The target was the energy transducer TonB from Acidobacteriota.

Target sequence: MVGAVAGSSSQGPAGGVPGGQGGGVPGGVIGGQVGGSLEGSASAVVAPRFDAAYLQNPEPAYPPLSKRFGEEGKVILRVLVNPEGQPEQVEVRQSSGHTRLDQAALGTVKRWRFTPARRGAERLAAWVLVPLSFQLDA

Starting binder sequence: NNQNLSESGYDFNKLAALMKEYVDTGDPKKILAIAVKMSDKDLKTLYDTALQKAKDKKLYFKAAKELDKMVLKAKQ

Computed backbone of the complex, before any changes:
């Protein structure tokens, strides 16, 4: 069984280490399976990517109401990336503590493009974590 | 106390319904007449309560942003 390893170790926005490292070798060697993390090192699975410049994925705009009310935080999204590189599911894995920030992140990432997970030449559906930070200037 | 009705006396569930009416119809008149009198704390509570109940978050964000601009303009 192989799943593309799209877990928390695979992808990070802002320069987190994308799955090129942690997501390269999930457990279990099986062709074509997707989903959770597995052991198995014979067929390395490359996790989905979202931080490549050619994808031109914009960061979420800071919501004006959040600016006015001083809302800050970090949201972690969990994104199921299909073999075509599109986000099929986008979920809040860890809330920023502010619904408005979480919703801004969700709305933006739903329009992002990804490189799909791959095993050799085969493209796979896989989950990836996308952390986003909202901070106001001092 | 605890915010059964807010300390300022507002019924935020009822006000969230007026906010929904604004989102559905585009007419801010009823909710604006009340919101211009609210403190920022109460405005935040209103917006958060309405967002929690909103079915169309995108439409809500647009409407709330425009309402807040009107409130700030009226208060200046």
């Amino acid at each position: 069984m192989v799943g593309a390893v799209a877990g928390s170790s695979s992808q990070g926005p802002a320069g987190g280490v994308p799955g090129g490292q942690g997501g390269g070798v999930p457990g279990g060697v099986i062709g074509g399976q997707v989903g959770g993390s597995l052991e198995g090192s014979a067929s390395a699975v490359v996790a989905p990517r979202f931080d490549a410049a050619y994808l031109q994925n914009p960061e979420p705009a800071y919501p004006p109401l959040s600016k006015r009310f001083g809302e800050e935080g970090k949201v972690i999204l969990r994104v199921l990336v299909n073999p075509e590189g599109q986000p099929e599911q986008v979920e809040v894995r860890q809330s920023s503590g502010h619904t408005r920030l979480d919703q801004a992140a969700l709305g933006t990432v739903k329009r992002w493009r990804f490189t799909p997970a791959r095993r050799g030449a085969e493209r796979l559906a896989a989950w990836v974590l996308v952390p986003l930070s909202f901070q106001l200037d001092a | 106390n605890n915010q059964n009705l807010s300390e300022s006396g507002y019924d935020f569930n009822k006000l969230a319904a007026l906010m929904k009416e604004y989102v559905d119809t585009g007419d801010p008149k009823k909710i604006l007449a009340i919101a211009v009198k609210m403190s920022d704390k109460d405005l935040k509570t209103l917006y958060d309560t309405a967002l929690q109940k909103a079915k169309d978050k995108k439409l809500y964000f647009k409407a709330a942003k425009e309402l807040d601009k009107m409130v700030l303009k009226a208060k200046q």

All structures and effects on binding described here came from computational prediction, not from experiment.

The first candidate changed binder Leu43 to Ala and Asp68 to Ala. Leu43, in helix 3, had no stable target contact, and Asp68, in helix 4, grazed target Leu65. The pair was computed to be strongly unfavorable, leaving the starting design as the current lead. No reliable pose emerged, perhaps because a smaller residue at 43 weakened the binder's own packing.

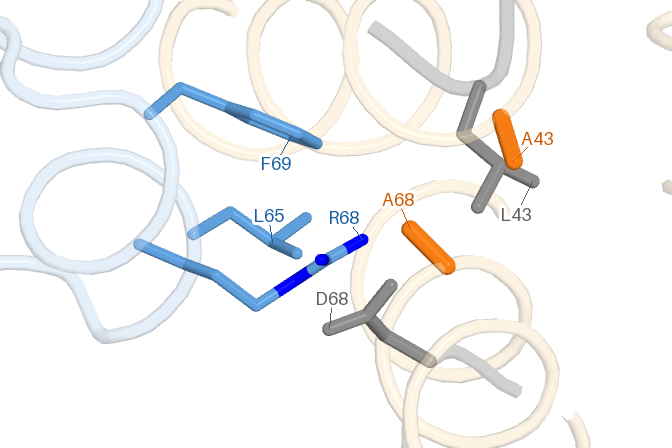
Binder Leu43 to Ala and Asp68 to Ala, overlaid on the starting pose near target Leu65, Arg68 and Phe69, with old side chains gray, new ones orange and target residues blue. Throughout, dashed lines are the polar contacts of just the one model drawn; the text counts only contacts that most of the models share.

At the same positions, the next candidate combined Leu43 to Ile with Asp68 to Ala. It was a far poorer predicted binder, with no dependable placement. Keeping hydrophobic bulk at 43 was insufficient, so either leucine's shape or the aspartate may have mattered.

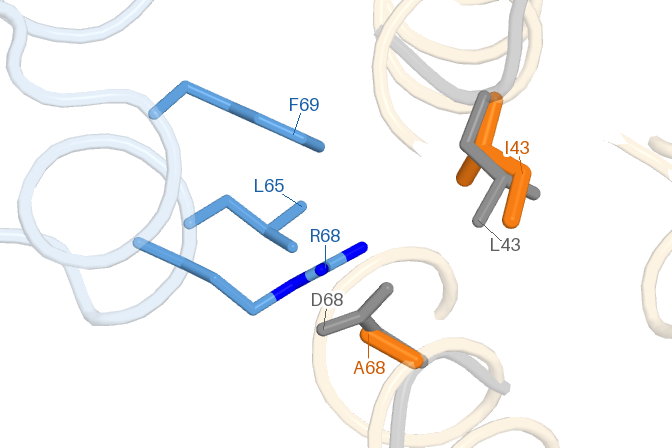
Leu43 to Ile and Asp68 to Ala on the starting pose, near target Leu65, Arg68 and Phe69.

Binder Leu43 to Gln and Phe61 to Asp, the latter in helix 4, replaced residues lacking steady target contacts. The mutations were computed to be highly unfavorable. The pose was uncertain, and exchanging hydrophobic side chains for polar ones may have destabilized the helices.

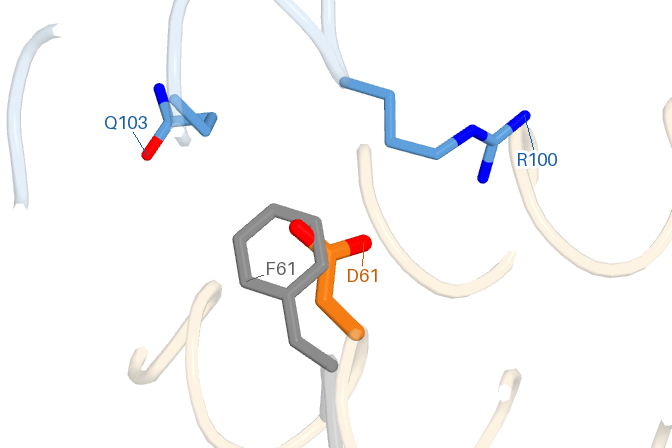
Phe61 to Asp on the starting pose, near target Arg100 and Gln103.

In binder helix 4, Lys57 to Glu was paired with Tyr60 to Phe. Neither original residue consistently touched the target. This candidate was a poorer predicted binder and could not be placed reliably. The contacts did not show whether the charge reversal or the missing hydroxyl mattered.

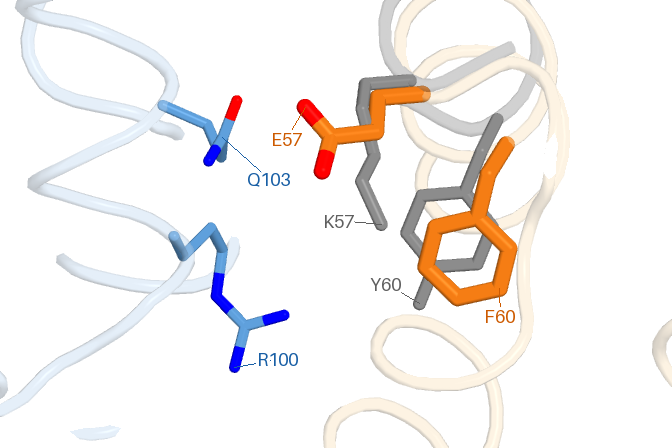
Lys57 to Glu and Tyr60 to Phe, with target Arg100 and Gln103.

Binder Leu51 to Asn in helix 3 and Leu72 to Pro in helix 4 also altered residues without persistent target contacts. The result was a much poorer predicted binder with an unresolved pose. Asparagine removed hydrophobic surface and proline interrupts helical hydrogen bonding, so either could have contributed.

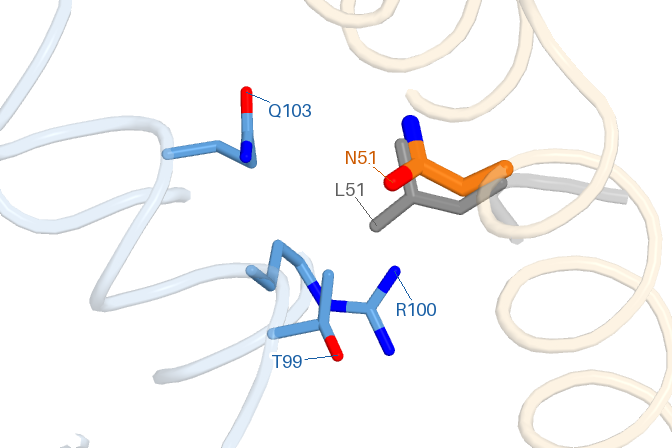
Leu51 to Asn on the starting pose, near target Thr99, Arg100 and Gln103.

Another candidate carried Asp40 to Ala and Tyr47 to Pro in binder helix 3. Asp40 had no regular partner, whereas Tyr47 rested against target Leu65 and Phe69. The combination was computed to be very unfavorable. No trustworthy complex formed, plausibly because proline removed the ring behind the lead's main contact and distorted its helix.

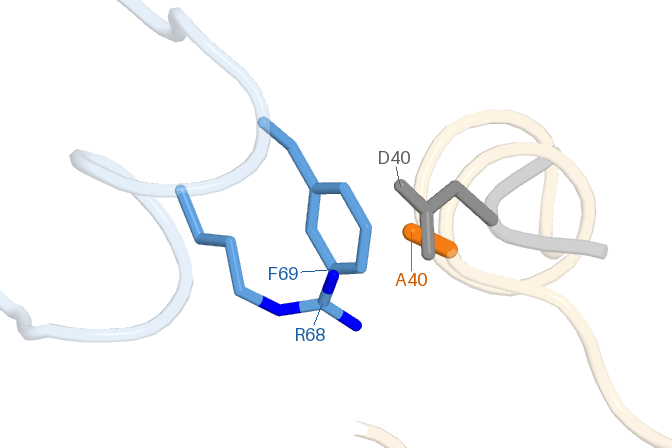
Asp40 to Ala on the starting pose, near target Arg68 and Phe69.

Binder Asp68 to Trp and Leu72 to Trp enlarged one residue that brushed target Leu65 and another with no lasting contact. This was a far poorer predicted binder. Its placement was unreliable, and the indole rings may have been too bulky here.

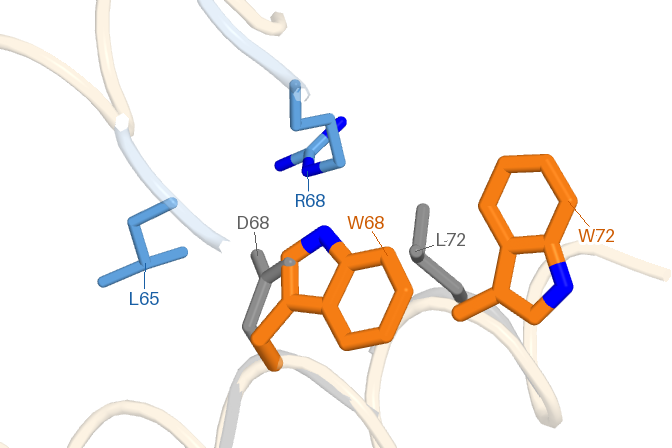
Asp68 to Trp and Leu72 to Trp on the starting pose, near target Leu65 and Arg68.

Binder Phe61 to Ile accompanied Asp68 to Phe. Of the original residues, only Asp68 reached the target, lightly, at Leu65. The pair was computed to be strongly unfavorable and gave no credible pose. As with alanine and tryptophan at 68, a carboxylate near target Arg68 was lost, a possible shared cause.

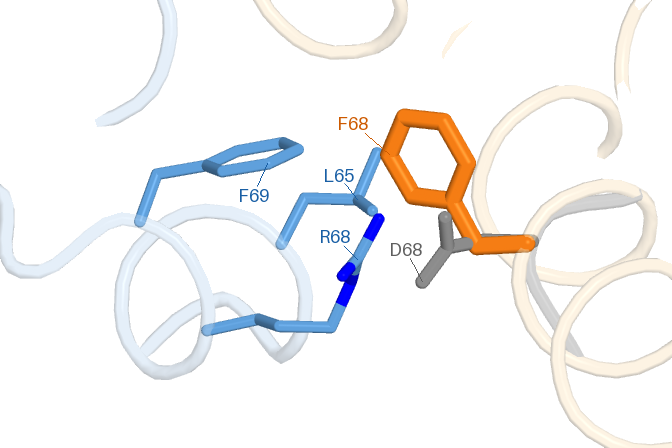
Asp68 to Phe on the starting pose, near target Leu65, Arg68 and Phe69.

Phe61 to Trp and Ala64 to Trp changed binder helix 4 residues that had no steady hold on the target. The candidate was a much poorer predicted binder. Its pose remained undefined, possibly because large rings on neighboring turns crowded each other.

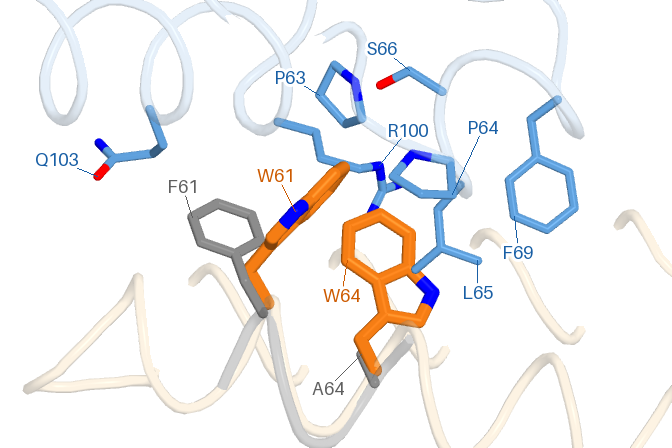
Phe61 to Trp and Ala64 to Trp on the starting pose, near target Pro63, Leu65, Phe69 and Arg100.

Binder Tyr47 to Phe trimmed the residue lying against target Leu65 and Phe69, while Leu72 to Lys charged a position with no stable contact. Together they were computed to be highly unfavorable. No dependable pose resulted although the ring was retained, so the hydroxyl or the leucine may have been important.

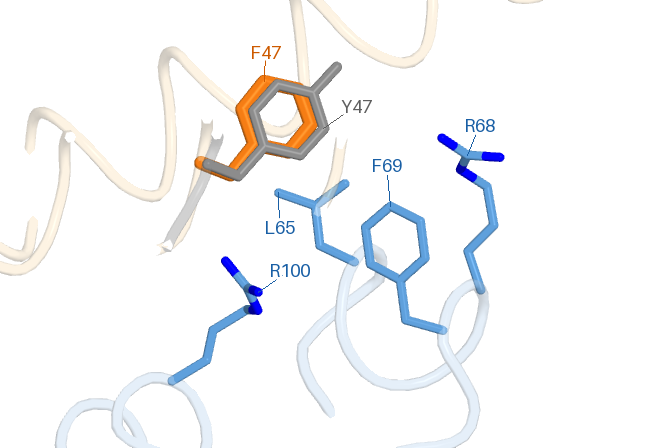
Tyr47 to Phe on the starting pose, near target Leu65, Arg68, Phe69 and Arg100.

Lys58 to Gln and Lys65 to Glu replaced binder helix 4 lysines, neither in steady contact with the target. This candidate was a far better predicted binder and became the current lead, carrying both mutations forward. The pose shifted. Gln58 hydrogen-bonded with target Gln103, through side-chain and backbone atoms, and Glu65 settled against target Pro64 and Leu65. Binder Phe61 now lay on target Pro63 and Ala104. Less positive charge probably suited a surface bearing Arg68 and Arg100, although the mutations' separate contributions were unknown.

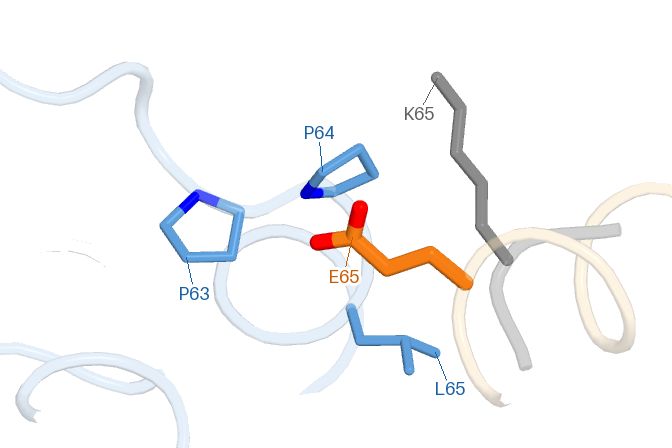
Lys65 to Glu, with target Pro63, Pro64 and Leu65.

Lys44 to Ile and Asp48 to Asn were then made in helix 3 of this lead. Lys44 lay against target Phe69 and formed a salt bridge with Glu71, while Asp48 formed one with target Arg100. Each also sat near the like-charged member of that target pair. The mutations were computed to be very unfavorable. Ile44 still touched Phe69, binder Asp40 gained contact with it, and Asn48 hydrogen-bonded to Glu71 and Arg100. The salt bridges apparently outweighed the accompanying repulsions.

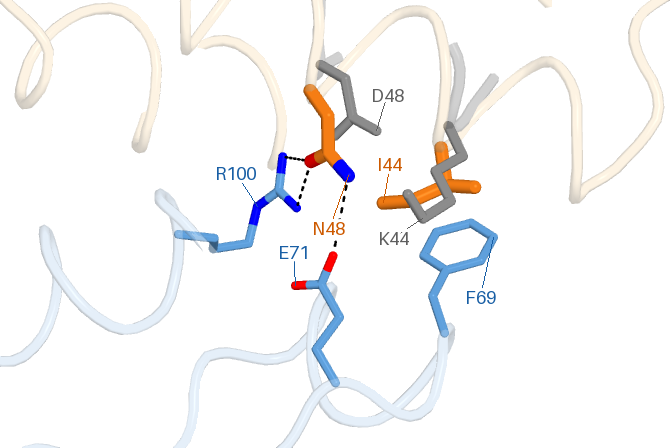
Lys44 to Ile and Asp48 to Asn, with target Phe69, Glu71 and Arg100.

Binder Lys44 to Asn and Gln58 to Pro replaced the partners of target Glu71 and Gln103, respectively. The result was a far poorer predicted binder. Asn44 stayed on target Phe69 and hydrogen-bonded to Arg100 but, like isoleucine, lacked the salt bridge. Pro58 only skimmed Gln103. Either loss of polar contacts could have explained the decline.

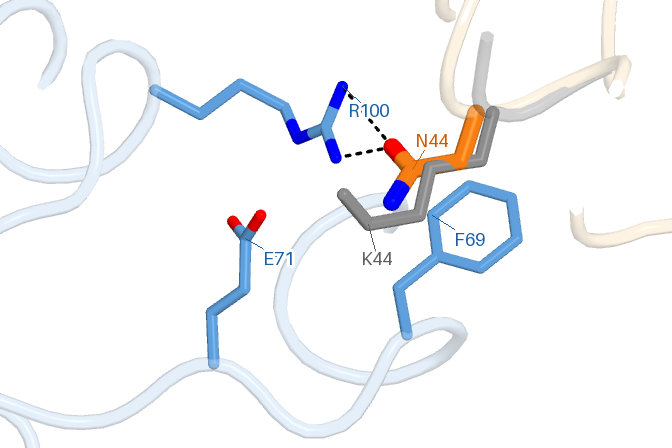
Lys44 to Asn, with target Phe69, Glu71 and Arg100.

The next candidate joined Leu15 to Ala, in binder helix 1, with Ala64 to Leu. Leu15 had no consistent target contact, and Ala64 grazed target Leu65. The pair was computed to be strongly favorable, and both mutations entered the current lead. Ala15 still had no steady contact and Leu64 only brushed Leu65. Elsewhere, binder Gln52 gained a hydrogen bond to target Thr99, and binder Glu65 one to the backbone of target Leu65. Repacking within the binder may have adjusted its helices, but the mutated residues' own contacts did not explain the gain.

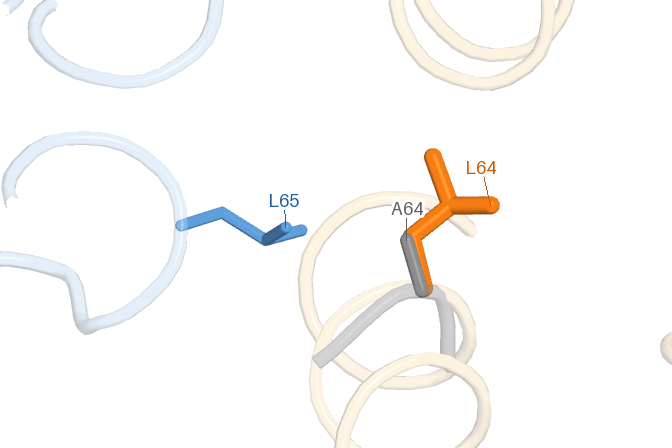
Ala64 to Leu, with target Leu65.

Binder Tyr47 to His and Leu72 to Met followed. Tyr47 covered target Leu65 and Phe69, and Leu72 by now leaned on target Arg68. This was a much poorer predicted binder. Met72 kept its contact, but His47 reached only Leu65. Binder Gln52 and Glu65 lost their recently gained hydrogen bonds, and Glu65 left target Pro64. Binder Gln58 gained contact with target Leu106 and a backbone hydrogen bond to Gln103. The smaller, more polar ring may have covered the hydrophobic patch less well.

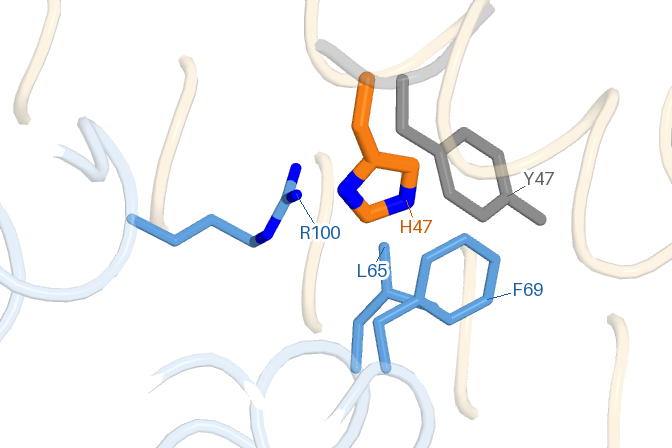
Tyr47 to His, with target Leu65, Phe69 and Arg100.

Binder Asp68 to Glu was combined with Leu72 to Ile. Asp68 touched target Leu65 and formed a salt bridge with Arg68, against which Leu72 rested. These conservative mutations were computed to be highly unfavorable. Glu68 retained both interactions and also packed against Arg68, while Ile72 lost steady contact. Side-chain length and branching therefore seemed to matter as well as charge.

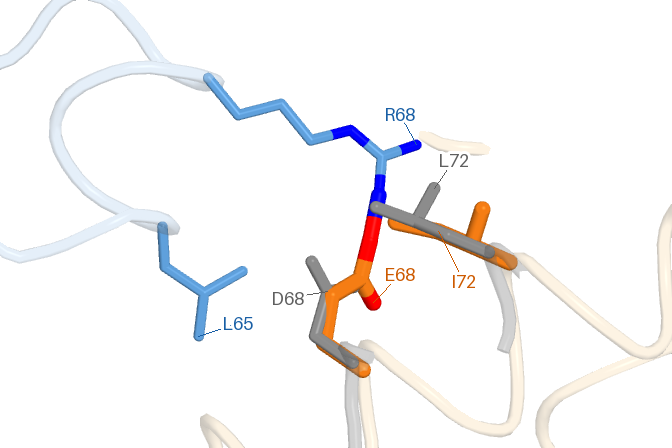
Asp68 to Glu and Leu72 to Ile, with target Leu65 and Arg68.

The best design overall carried Leu15 to Ala, Lys58 to Gln, Ala64 to Leu and Lys65 to Glu. It was a far better predicted binder than the starting design, with a confidently modelled interface.

Final binder sequence: NNQNLSESGYDFNKAAALMKEYVDTGDPKKILAIAVKMSDKDLKTLYDTALQKAKDKQLYFKALEELDKMVLKAKQ

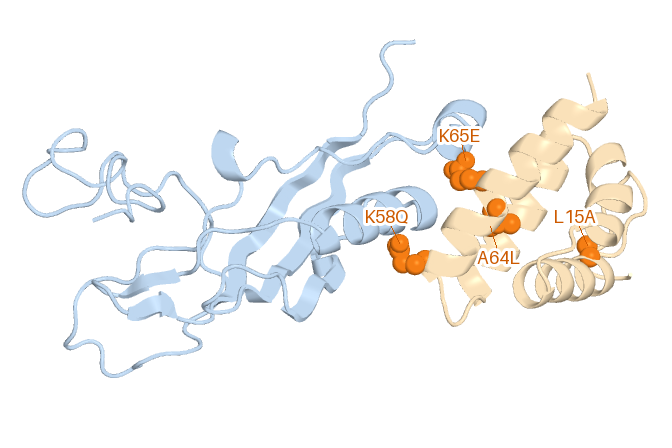
The final complex, with the target pale blue, the binder pale orange and side chains differing from the start as orange spheres.

Overall, the predictions favored binder helices 3 and 4 presenting hydrophobic side chains bordered by matched charges. Binder Tyr47 covered target Leu65 and Phe69, Phe61 lay among target Pro63, Arg100, Gln103 and Ala104, and Leu51 met target Thr99 and Arg100. Target Arg68 was served by binder Asp40, Asp68 and Leu72, and target Glu71 and Arg100 paired with binder Lys44 and Asp48. Glutamines at binder positions 52 and 58 and glutamate at 65 supplied hydrogen bonds to target Thr99, Gln103 and the Leu65 backbone, while binder Lys57 packed against Gln103. The favored design also had binder Ala15 and Leu64. The predictions disfavored keeping lysine at both binder positions 58 and 65, neutralizing salt bridges, adding helical prolines or paired tryptophans, and replacing binder Leu43, Tyr47, Phe61, Asp68 or Leu72. Because every candidate contained a pair of mutations, these preferences for individual positions remained inferences.